Substitutions in an antibody Fv against a BON domain-containing protein

The target was a BON domain-containing protein from the Terrabacteria group.

Target sequence (residues cited without a prefix): MSTYAIRVAGHLDDHWSGRLGGLAITRRADGTTVLTGCLVDQAQLYGVLSGLRDIGATLISLEVGDEVPAD

Starting Fv (heavy chain H:, light chain L:, each numbered sequentially): VH: QVQLQQSGPGLVKPSQTLSLTCGISGDSGEPAFDDWNWLRQSPSRGLEWLGRTYYSSKWKNDYAVSMKSRITINPDTSRNQFSLQLNSVTPEDTAVYYCARTSLYIKRRKLTLEVVWGRGTLVTVSS VL: QSVLTQPPSASGTPGQRVTISCSGSSSDTDSIPVNWYQQVPGKPPKLLIYYNNKRPSGVSDRFSGSKSGTSASLAISGLQSEDEADYYCEAGLSGPNLGVFGGGTKLTVL

A model of the two together, with the target as the first chain:
């Protein structure tokens, strides 16, 4: 599994965290929101991306961070 | 590997509906963040994205703002296809039409975008 | 709403480095990742660069991308005659965003 940082335009309410993979939601002063945390597999990541699209969020960036060895 | 097979008439009269179908074959392998797109290209306007269909709990659509009033994209999972309908065409809709699968996934710890294109269908709108 | 502006043409001689610009017109386009496509006449477009600066497998490292603010750039180093093609920038199709293409740039290798 890997850590992710996903930035979207606007501010998201914290209640969306459960629908967005349980990622931590940080609202930024510049008017953006960052979702951070660890996702167990790619299917979970794709569920997060689908969730963002369903709520009309605009994706700004997606960073894949450090990986836990998974073989 | 996924392959896209386009079909549909190459000549359509003004005011009629343009209809195209994109067949999907091959093995996509792992789950991905997939969109099923229609695009078109003309010498005067270049490449234009028209819209997409995608699955998220149910099949949904997004359309380009300029096309919303005239366009419909439908999946047909039983035939492994997706279609384009464009209503009330004029000669300005003459273009090469493409279907395309855009897939976002992780490969070897890297975010990867894959785009698979159909070969294109020239559609001429003329009397 | 979003518009991507490209120069209609660019040129260079073999061995040179050529850049092609892509400019957005709104604050939302500042943030949306940019993709680049090459299109040889008679063929579908081919993805060259995605997420501003990433290369797909099989794309030469002579192609590179960058983005700063509302402006994105495709660079082609060591220009070759085979690089003569149309080049398009695009935003939105690498994720959940709506897609928009630039007008395209015809690159001529002199």
């Amino acid at each position: 599994m890997s850590t992710y940082a996903i930035r979207v335009a606007g501010h998201l309410d914290d209640h969306w965290s459960g629908r967005l993979g349980g990622l931590a939601i940080t609202r930024r002063a510049d008017g953006t929101t960052v979702l951070t945390g660890c996702l167990v597999d790619q299917a979970q990541l794709y569920g997060v991306l689908s969730g963002l699209r369903d709520i009309g969020a605009t994706l700004i960036s997606l960073e894949v961070g450090d990986e836990v060895p998974a073989d | 590997q996924v392959q896209l097979q386009q079909s549909g008439p190459g000549l359509v009269k003004p005011s009629q509906t343009l209809s195209l179908t994109c067949g999907i074959s091959g093995d996509s392998g792992e789950p991905a963040f997939d969109d099923w797109n229609w695009l078109r290209q003309s010498p005067s306007r270049g490449l234009e994205w028209l819209g997409r269909t995608y699955y998220s709990s149910k099949w949904k659509n997004d359309y380009a703002v300029s096309m919303k009033s005239r366009i419909t994209i439908n999946p047909d999972t039983s035939r492994n296809q997706f279609s384009l309908q464009l209503n009330s065409v004029t000669p300005e809709d003459t273009a090469v039409y493409y279907c395309a699968r855009t897939s976002l996934y992780i490969k070897r710890r890297k975010l990867t975008l894959e785009v698979v294109w159909g070969r294109g269908t020239l559609v001429t709108v003329s009397s | 709403q979003s518009v991507l502006t490209q120069p209609p043409s660019a040129s260079g001689t073999p061995g040179q480095r050529v850049t092609i610009s892509c400019s957005g017109s709104s604050s939302d386009t500042d943030s949306i990742p940019v993709n680049w496509y090459q299109q040889v006449p008679g063929k579908p477009p081919k993805l060259l660069i995605y997420y501003n600066n990433k290369r797909p497998s099989g794309v030469s490292d002579r192609f590179s991308g960058s983005k700063s603010g509302t402006s994105a750039s495709l660079a082609i180093s060591g220009l070759q005659s085979e690089d003569e093609a149309d080049y398009y920038c695009e935003a939105g199709l690498s994720g959940p965003n709506l897609g928009v293409f630039g007008g395209g740039t015809k690159l001529t290798v002199l």

All structures and binding effects described here were predicted by computation, and none was measured.

1. The first variant combined H:Y54F + H:S56G + H:R109K. In the starting design, H:Tyr54 lay against target Arg53, H:Ser56 grazed Ser50 and Asp54, and H:Arg109 formed a salt bridge with Glu67 and a hydrogen bond to the Gly65 backbone. Predicted affinity was essentially unchanged, so the starting design remained the current lead. In a shifted pose, H:Phe54 still met Arg53 and H:Lys109 settled against Val64. New contacts elsewhere, with Arg53, Asp54 and Ile60, may have offset the lost arginine interactions.

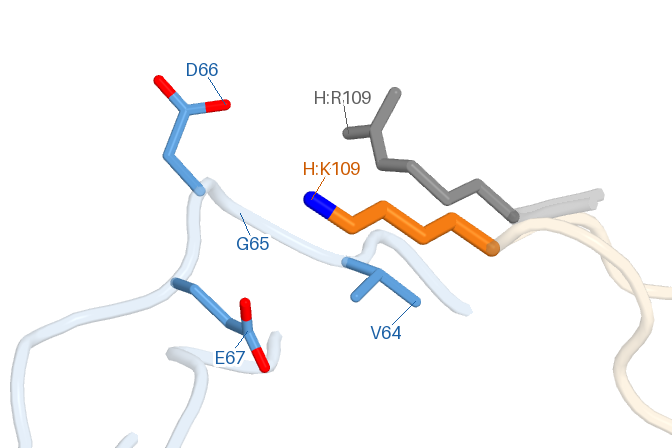
H:R109K near target Val64, Gly65, Asp66 and Glu67, with the old binder laid onto the new pose (old side chain gray, new orange, target blue). The close-ups each come from a single predicted structure, whose polar contacts are dashed; the text follows the consensus of the predictions, so the two can differ.

2. Next came H:P31R + H:A32M + H:L111F. H:Pro31 and H:Ala32 only brushed Tyr46, while H:Leu111 rested on Leu62 in a target strand. The predicted effect was negative. No reliable pose emerged, so crowding by the three larger side chains is only a possible explanation.

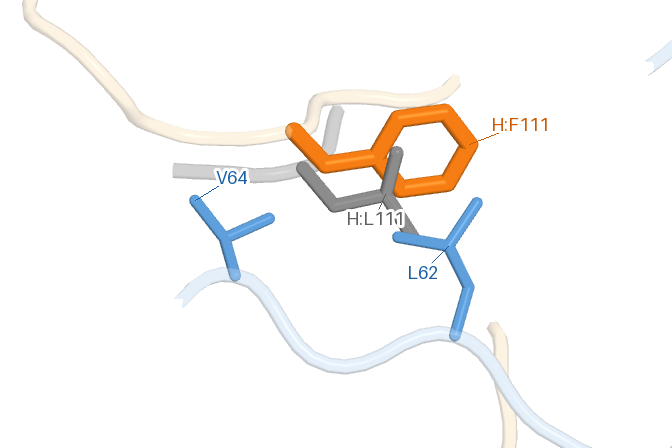
H:L111F beside target Leu62 and Val64, with the variant laid onto the earlier pose.

3. H:D35L + H:R52Y + L:I32M replaced two charges near Arg53: H:Asp35, its salt-bridge partner, and the like-charged H:Arg52. L:Ile32 had contacted Thr58. Predicted affinity decreased sharply, and the complex could not be modelled with confidence. Leaving Arg53 without its carboxylate plausibly outweighed any relief of repulsion, although that substitution was not tested alone.

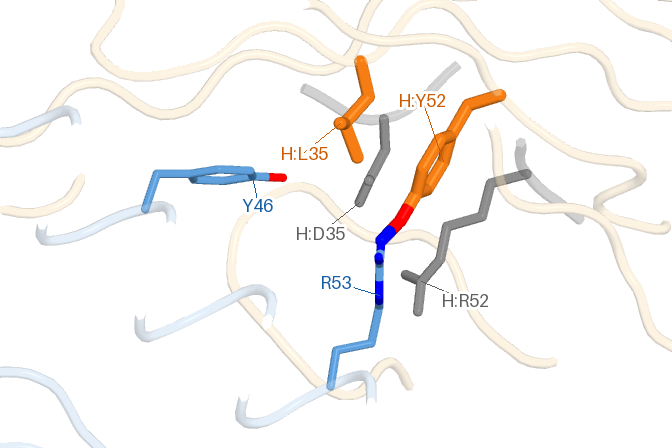
H:D35L + H:R52Y with target Tyr46 and Arg53.

4. In H:F33L + H:Y105F + L:K54Q, the first substitution altered a ring that lay across Tyr46, Leu49 and Arg53 on the target's helical surface. H:Tyr105 had only skimmed Gln42 and Tyr46, and L:Lys54 had no persistent contact. The calculation strongly disfavored this variant. Without a dependable pose, the loss could not be assigned to any one change.

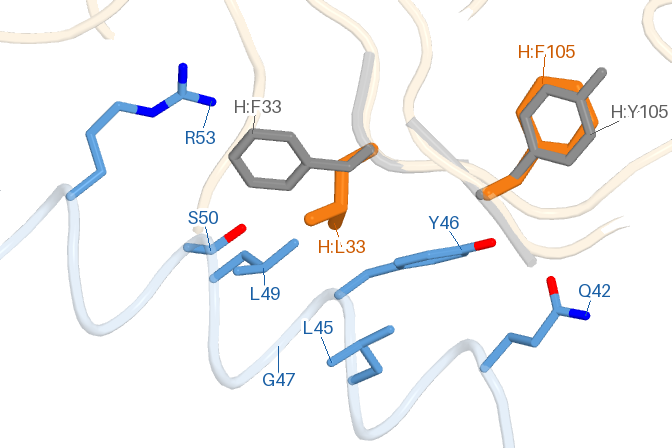
H:F33L + H:Y105F overlaid on the earlier pose, near target Gln42, Tyr46, Leu49 and Arg53.

5. H:R52Y + L:S31N + L:N97E changed the arginine beside Arg53, the serine against Ile60, and an asparagine that touched Leu59 and hydrogen-bonded to its backbone. The variant underperformed badly in silico and gave no trustworthy pose. Tyrosine at H:52, shared with variant 3, may have fitted poorly. Glutamate also lacks asparagine's ability to donate a side-chain hydrogen bond.

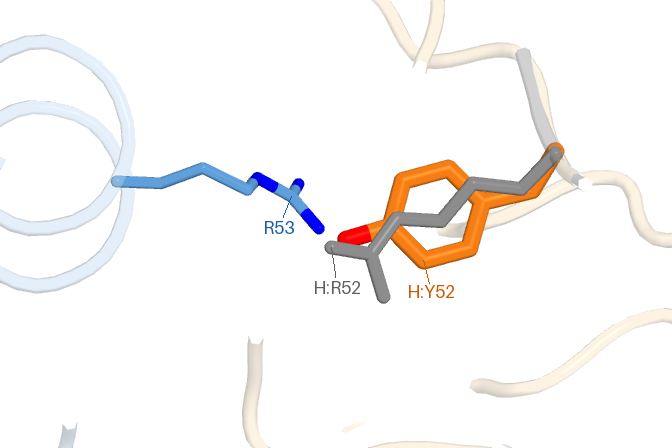
H:R52Y next to target Arg53, superposed on the earlier pose.

6. H:Y105F alone removed the hydroxyl from the CDR-H3 tyrosine that skimmed Gln42 and Tyr46. Predicted affinity increased, and this variant became the current lead. H:Phe105 now packed against Tyr46, probably because a ring with no hydroxyl to keep solvated could sit more closely. This suggested that the loss in variant 4 came from its other substitutions.

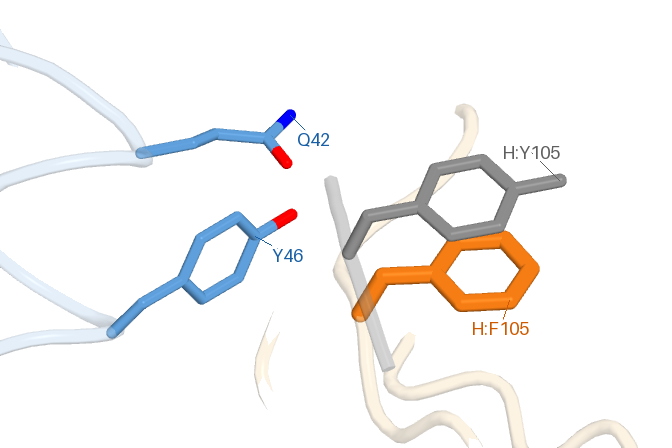
H:Y105F with target Gln42 and Tyr46.

7. On that background, H:F105L + H:L111Y + L:S31T altered the residues contacting Tyr46, Leu62 and Ile60, respectively. The predicted effect was strongly negative, with no reliable placement of the Fv. Losing the ring against Tyr46 was one plausible cause. Another, echoing variant 2, was an aromatic side chain too bulky for H:111.

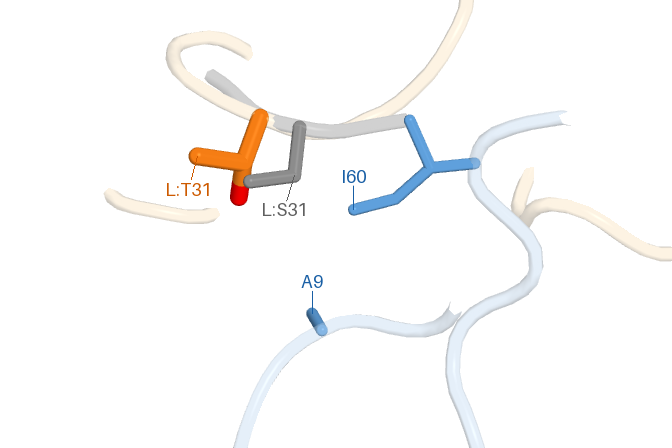
L:S31T near target Ala9 and Ile60, overlaid on the earlier pose.

8. H:F33L was then made by itself. In the current lead, H:Phe33 touched Tyr46, Leu49, Ser50 and Arg53. Predicted affinity decreased steeply, and the pose became uncertain. With the surrounding binder residues as they stood, leucine apparently could not replace the ring's broad contact with the helix.

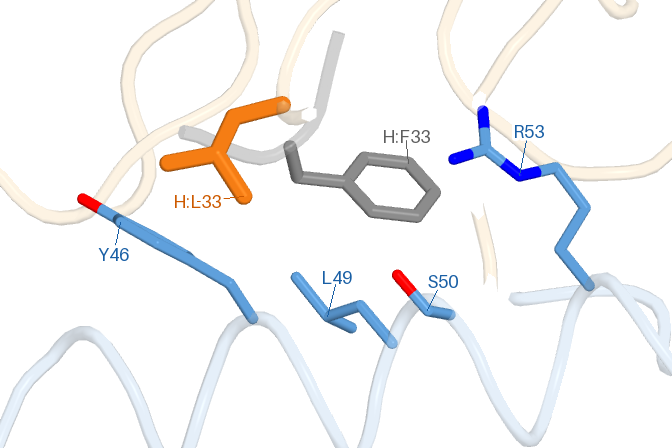
H:F33L superposed on the earlier pose, facing target Tyr46, Leu49, Ser50 and Arg53.

9. The next variant carried H:I106L + H:R109K + L:S31N. H:Ile106 had contacted Leu45 and Val64 and made a backbone hydrogen bond to Gln42. H:Arg109 had engaged Asp66 and the Gly65 backbone, and L:Ser31 had touched Ile60. The combination was strongly favored by the calculation and became the current lead. H:Leu106 nestled among Leu45, Tyr46 and Val64, its backbone now bonded to Tyr46. H:Lys109 lay on Val64, and L:Asn31 reached Ala9 as well as Ile60. Nearby contacts rearranged, with H:Ala32 replacing H:Phe33 against Tyr46. Better hydrophobic fit seems likely, but no single substitution can take the credit.

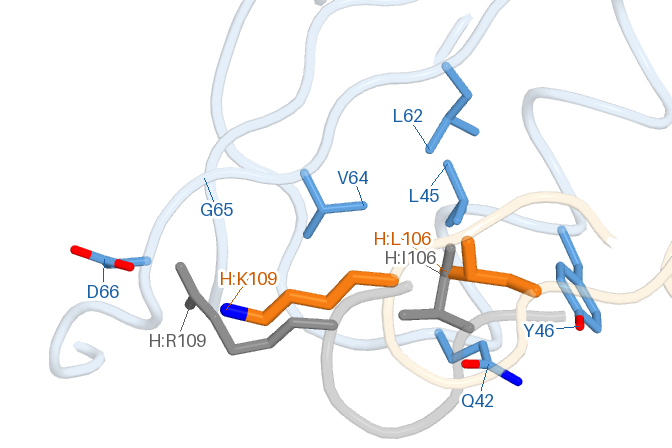
H:I106L + H:R109K among target Gln42, Leu45, Tyr46, Val64 and Asp66.

10. H:F33L + H:R108K + L:S94L followed. H:Phe33 now rested on Leu49 and Arg53, whereas H:Arg108 and L:Ser94 had no stable target contacts. This variant fell far short of the current lead in silico. It yielded no convincing pose, but H:F33L was the natural suspect given variant 8.

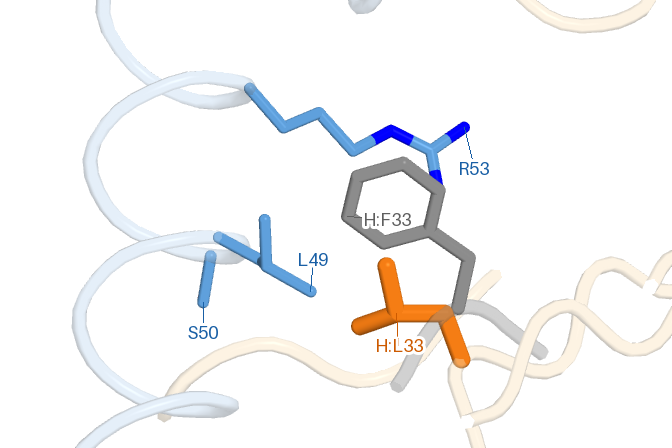
H:F33L with target Leu49, Ser50 and Arg53, laid onto the earlier pose.

11. H:A32G + H:D34P + L:S94L removed the methyl group lying against Tyr46 and changed two residues without lasting target contacts. Predicted affinity decreased greatly. The pose shifted, leaving H:Gly32 only glancing Tyr46. Although the H:Pro34 backbone hydrogen-bonded to Arg53, H:Leu106 lost its packing against Tyr46, and H:Leu111 lost Leu59. Proline's restricted backbone may have reshaped CDR-H1 at the expense of those contacts.

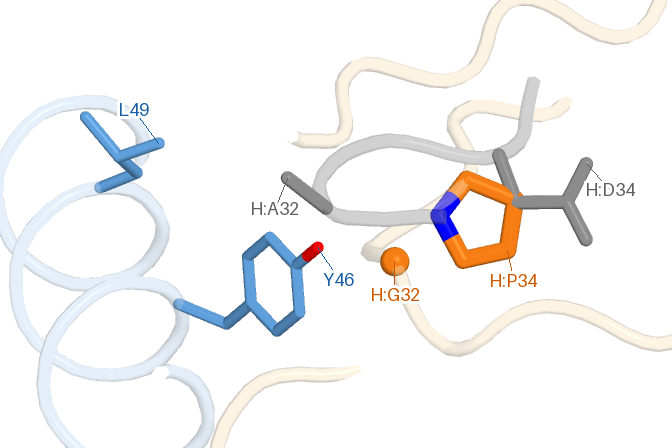
H:A32G + H:D34P near target Tyr46 and Leu49.

12. H:F33L was tried alone on the current lead, replacing the ring against Leu49 and Arg53. The predicted effect was again strongly negative, and no pose was well defined. The substitutions from variant 9 had evidently not made leucine acceptable here.

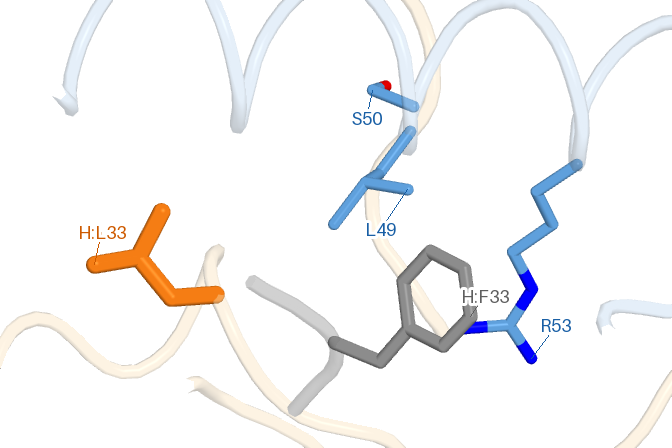
H:F33L overlaid on the earlier pose beside target Leu49, Ser50 and Arg53.

13. H:K58R exchanged one positive side chain for another at a CDR-H2 position that did not consistently reach the target. The variant underperformed in silico. H:Arg58 made no regular contact either, so the contacts did not explain the loss.

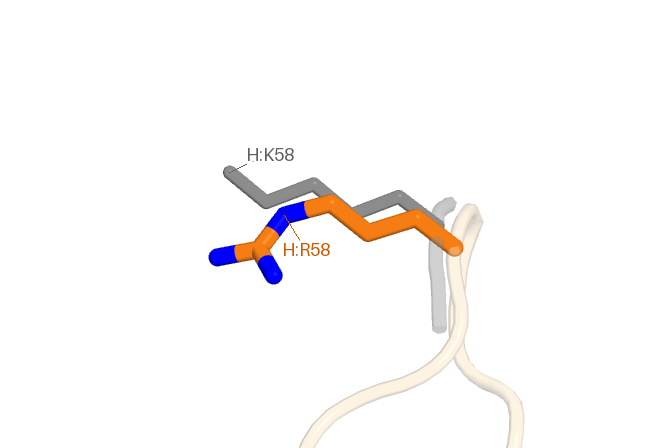
H:K58R, with no target residue close enough to draw.

14. H:L106I + L:I32S + L:N97Y restored isoleucine where leucine met Leu45, Tyr46 and Val64. L:Ile32 had grazed Thr58, and L:Asn97 had hydrogen-bonded to it. The calculation disfavored this set by a wide margin. H:Ile106 touched Leu45, Leu62 and Val64 but lost both packing and hydrogen bonding with Tyr46. L:Ser32 stayed marginal, and L:Tyr97 gave up Thr58 to lean on Arg53. Either the β-branched isoleucine or the missing asparagine amide could have contributed.

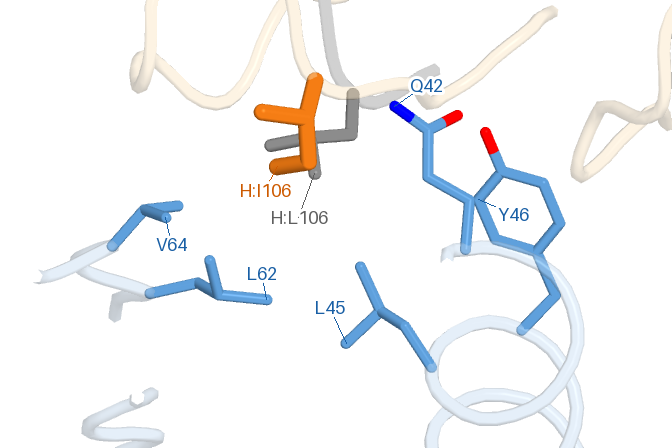
H:L106I among target Gln42, Leu45, Tyr46, Leu62 and Val64.

15. H:A32G + H:F33L + H:S103L changed the alanine against Tyr46, the phenylalanine against Leu49 and Arg53, and a CDR-H3 serine with no sustained target contact. The variant outperformed the current lead in silico and replaced it. H:Leu33 spanned Tyr46, Leu49, Ser50 and Arg53, while H:Gly32 only brushed Tyr46 and H:Leu103 made no consistent contact. H:Pro31 gained Tyr46, H:Arg52 packed against Arg53, and the H:Asp34 backbone hydrogen-bonded to Arg53. Since H:F33L alone had been strongly disfavored on this same background, one or both companions made the difference. Glycine may have let the loop seat leucine better, or H:Leu103 may have supported it from within the Fv.

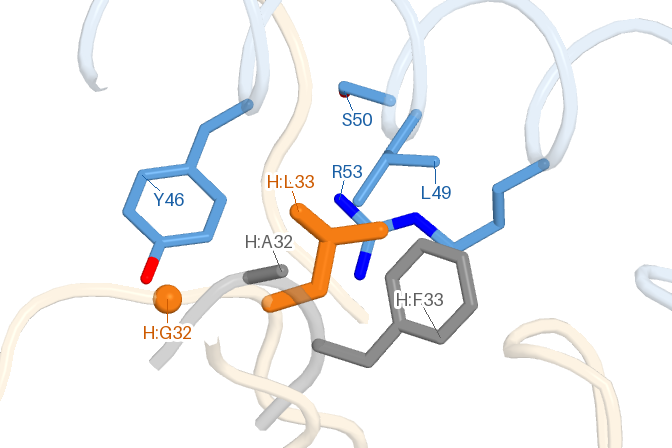
H:A32G + H:F33L facing target Tyr46, Leu49, Ser50 and Arg53.

16. L:G99T added a side chain at a CDR-L3 position lacking any regular target contact. The predicted effect was about neutral, and the current lead was kept. L:Thr99 did not engage the target either, which probably explains the tolerance.

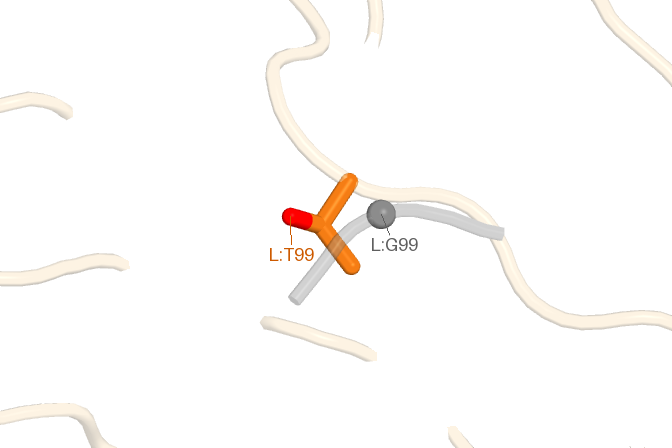
L:G99T, with no target residue near enough to show.

17. H:D34P + L:S94L + L:P96T altered the aspartate whose backbone bonded to Arg53, a serine grazing Ala57 and Thr58, and a proline resting on Arg53. Predicted affinity decreased sharply, and no reliable complex was obtained. The surroundings of Arg53 may have been disrupted. The first two substitutions had also appeared together in variant 11, but neither was isolated.

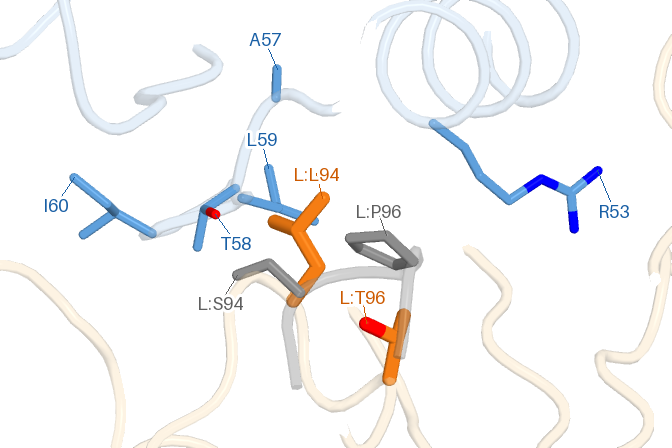
L:S94L + L:P96T laid onto the earlier pose, near target Arg53, Ala57, Thr58, Leu59 and Ile60.

The best design overall was variant 15, with a confidently modelled interface and predicted affinity far above that of the start. It carried H:A32G + H:F33L + H:S103L + H:Y105F + H:I106L + H:R109K + L:S31N.

Final Fv: VH: QVQLQQSGPGLVKPSQTLSLTCGISGDSGEPGLDDWNWLRQSPSRGLEWLGRTYYSSKWKNDYAVSMKSRITINPDTSRNQFSLQLNSVTPEDTAVYYCARTLLFLKRKKLTLEVVWGRGTLVTVSS VL: QSVLTQPPSASGTPGQRVTISCSGSSSDTDNIPVNWYQQVPGKPPKLLIYYNNKRPSGVSDRFSGSKSGTSASLAISGLQSEDEADYYCEAGLSGPNLGVFGGGTKLTVL

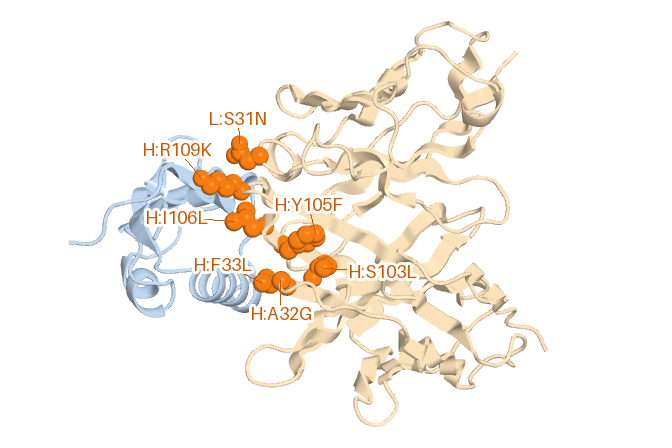
The whole final complex, with the target pale blue, the binder pale orange and side chains that differ from the start as orange spheres.

The predictions favor a binder that covers the helical surface around Tyr46 and Leu49 with nonpolar side chains. Phenylalanine at H:105 was the only individually demonstrated predicted gain. Leucine at H:106 was favored alongside H:Lys109 and L:Asn31, and leucine at H:33 only alongside H:Gly32 and H:Leu103. Otherwise, H:33 was better left as phenylalanine.

Around Arg53, the models favor a carboxylate at H:35, a backbone hydrogen bond from H:Asp34, and packing by H:Arg52, H:Tyr54 and L:Pro96. Neighboring Asp54 takes a positive partner, H:Lys60, and hydrogen bonds from H:Tyr54 and H:Ser56. The target's loop and strand surface takes mostly nonpolar contact: H:Leu106 and H:Lys109 on Val64, H:Leu111 on Leu59 and Leu62, L:Ile32 on Thr58, and L:Pro33 and L:Tyr51 on Ile60.

The calculations argue against arginine at H:58 and, from combined substitutions only, against aromatics at H:111 or H:52, proline at H:34, leucine at L:94, and replacing H:Asp35 or L:Asn97.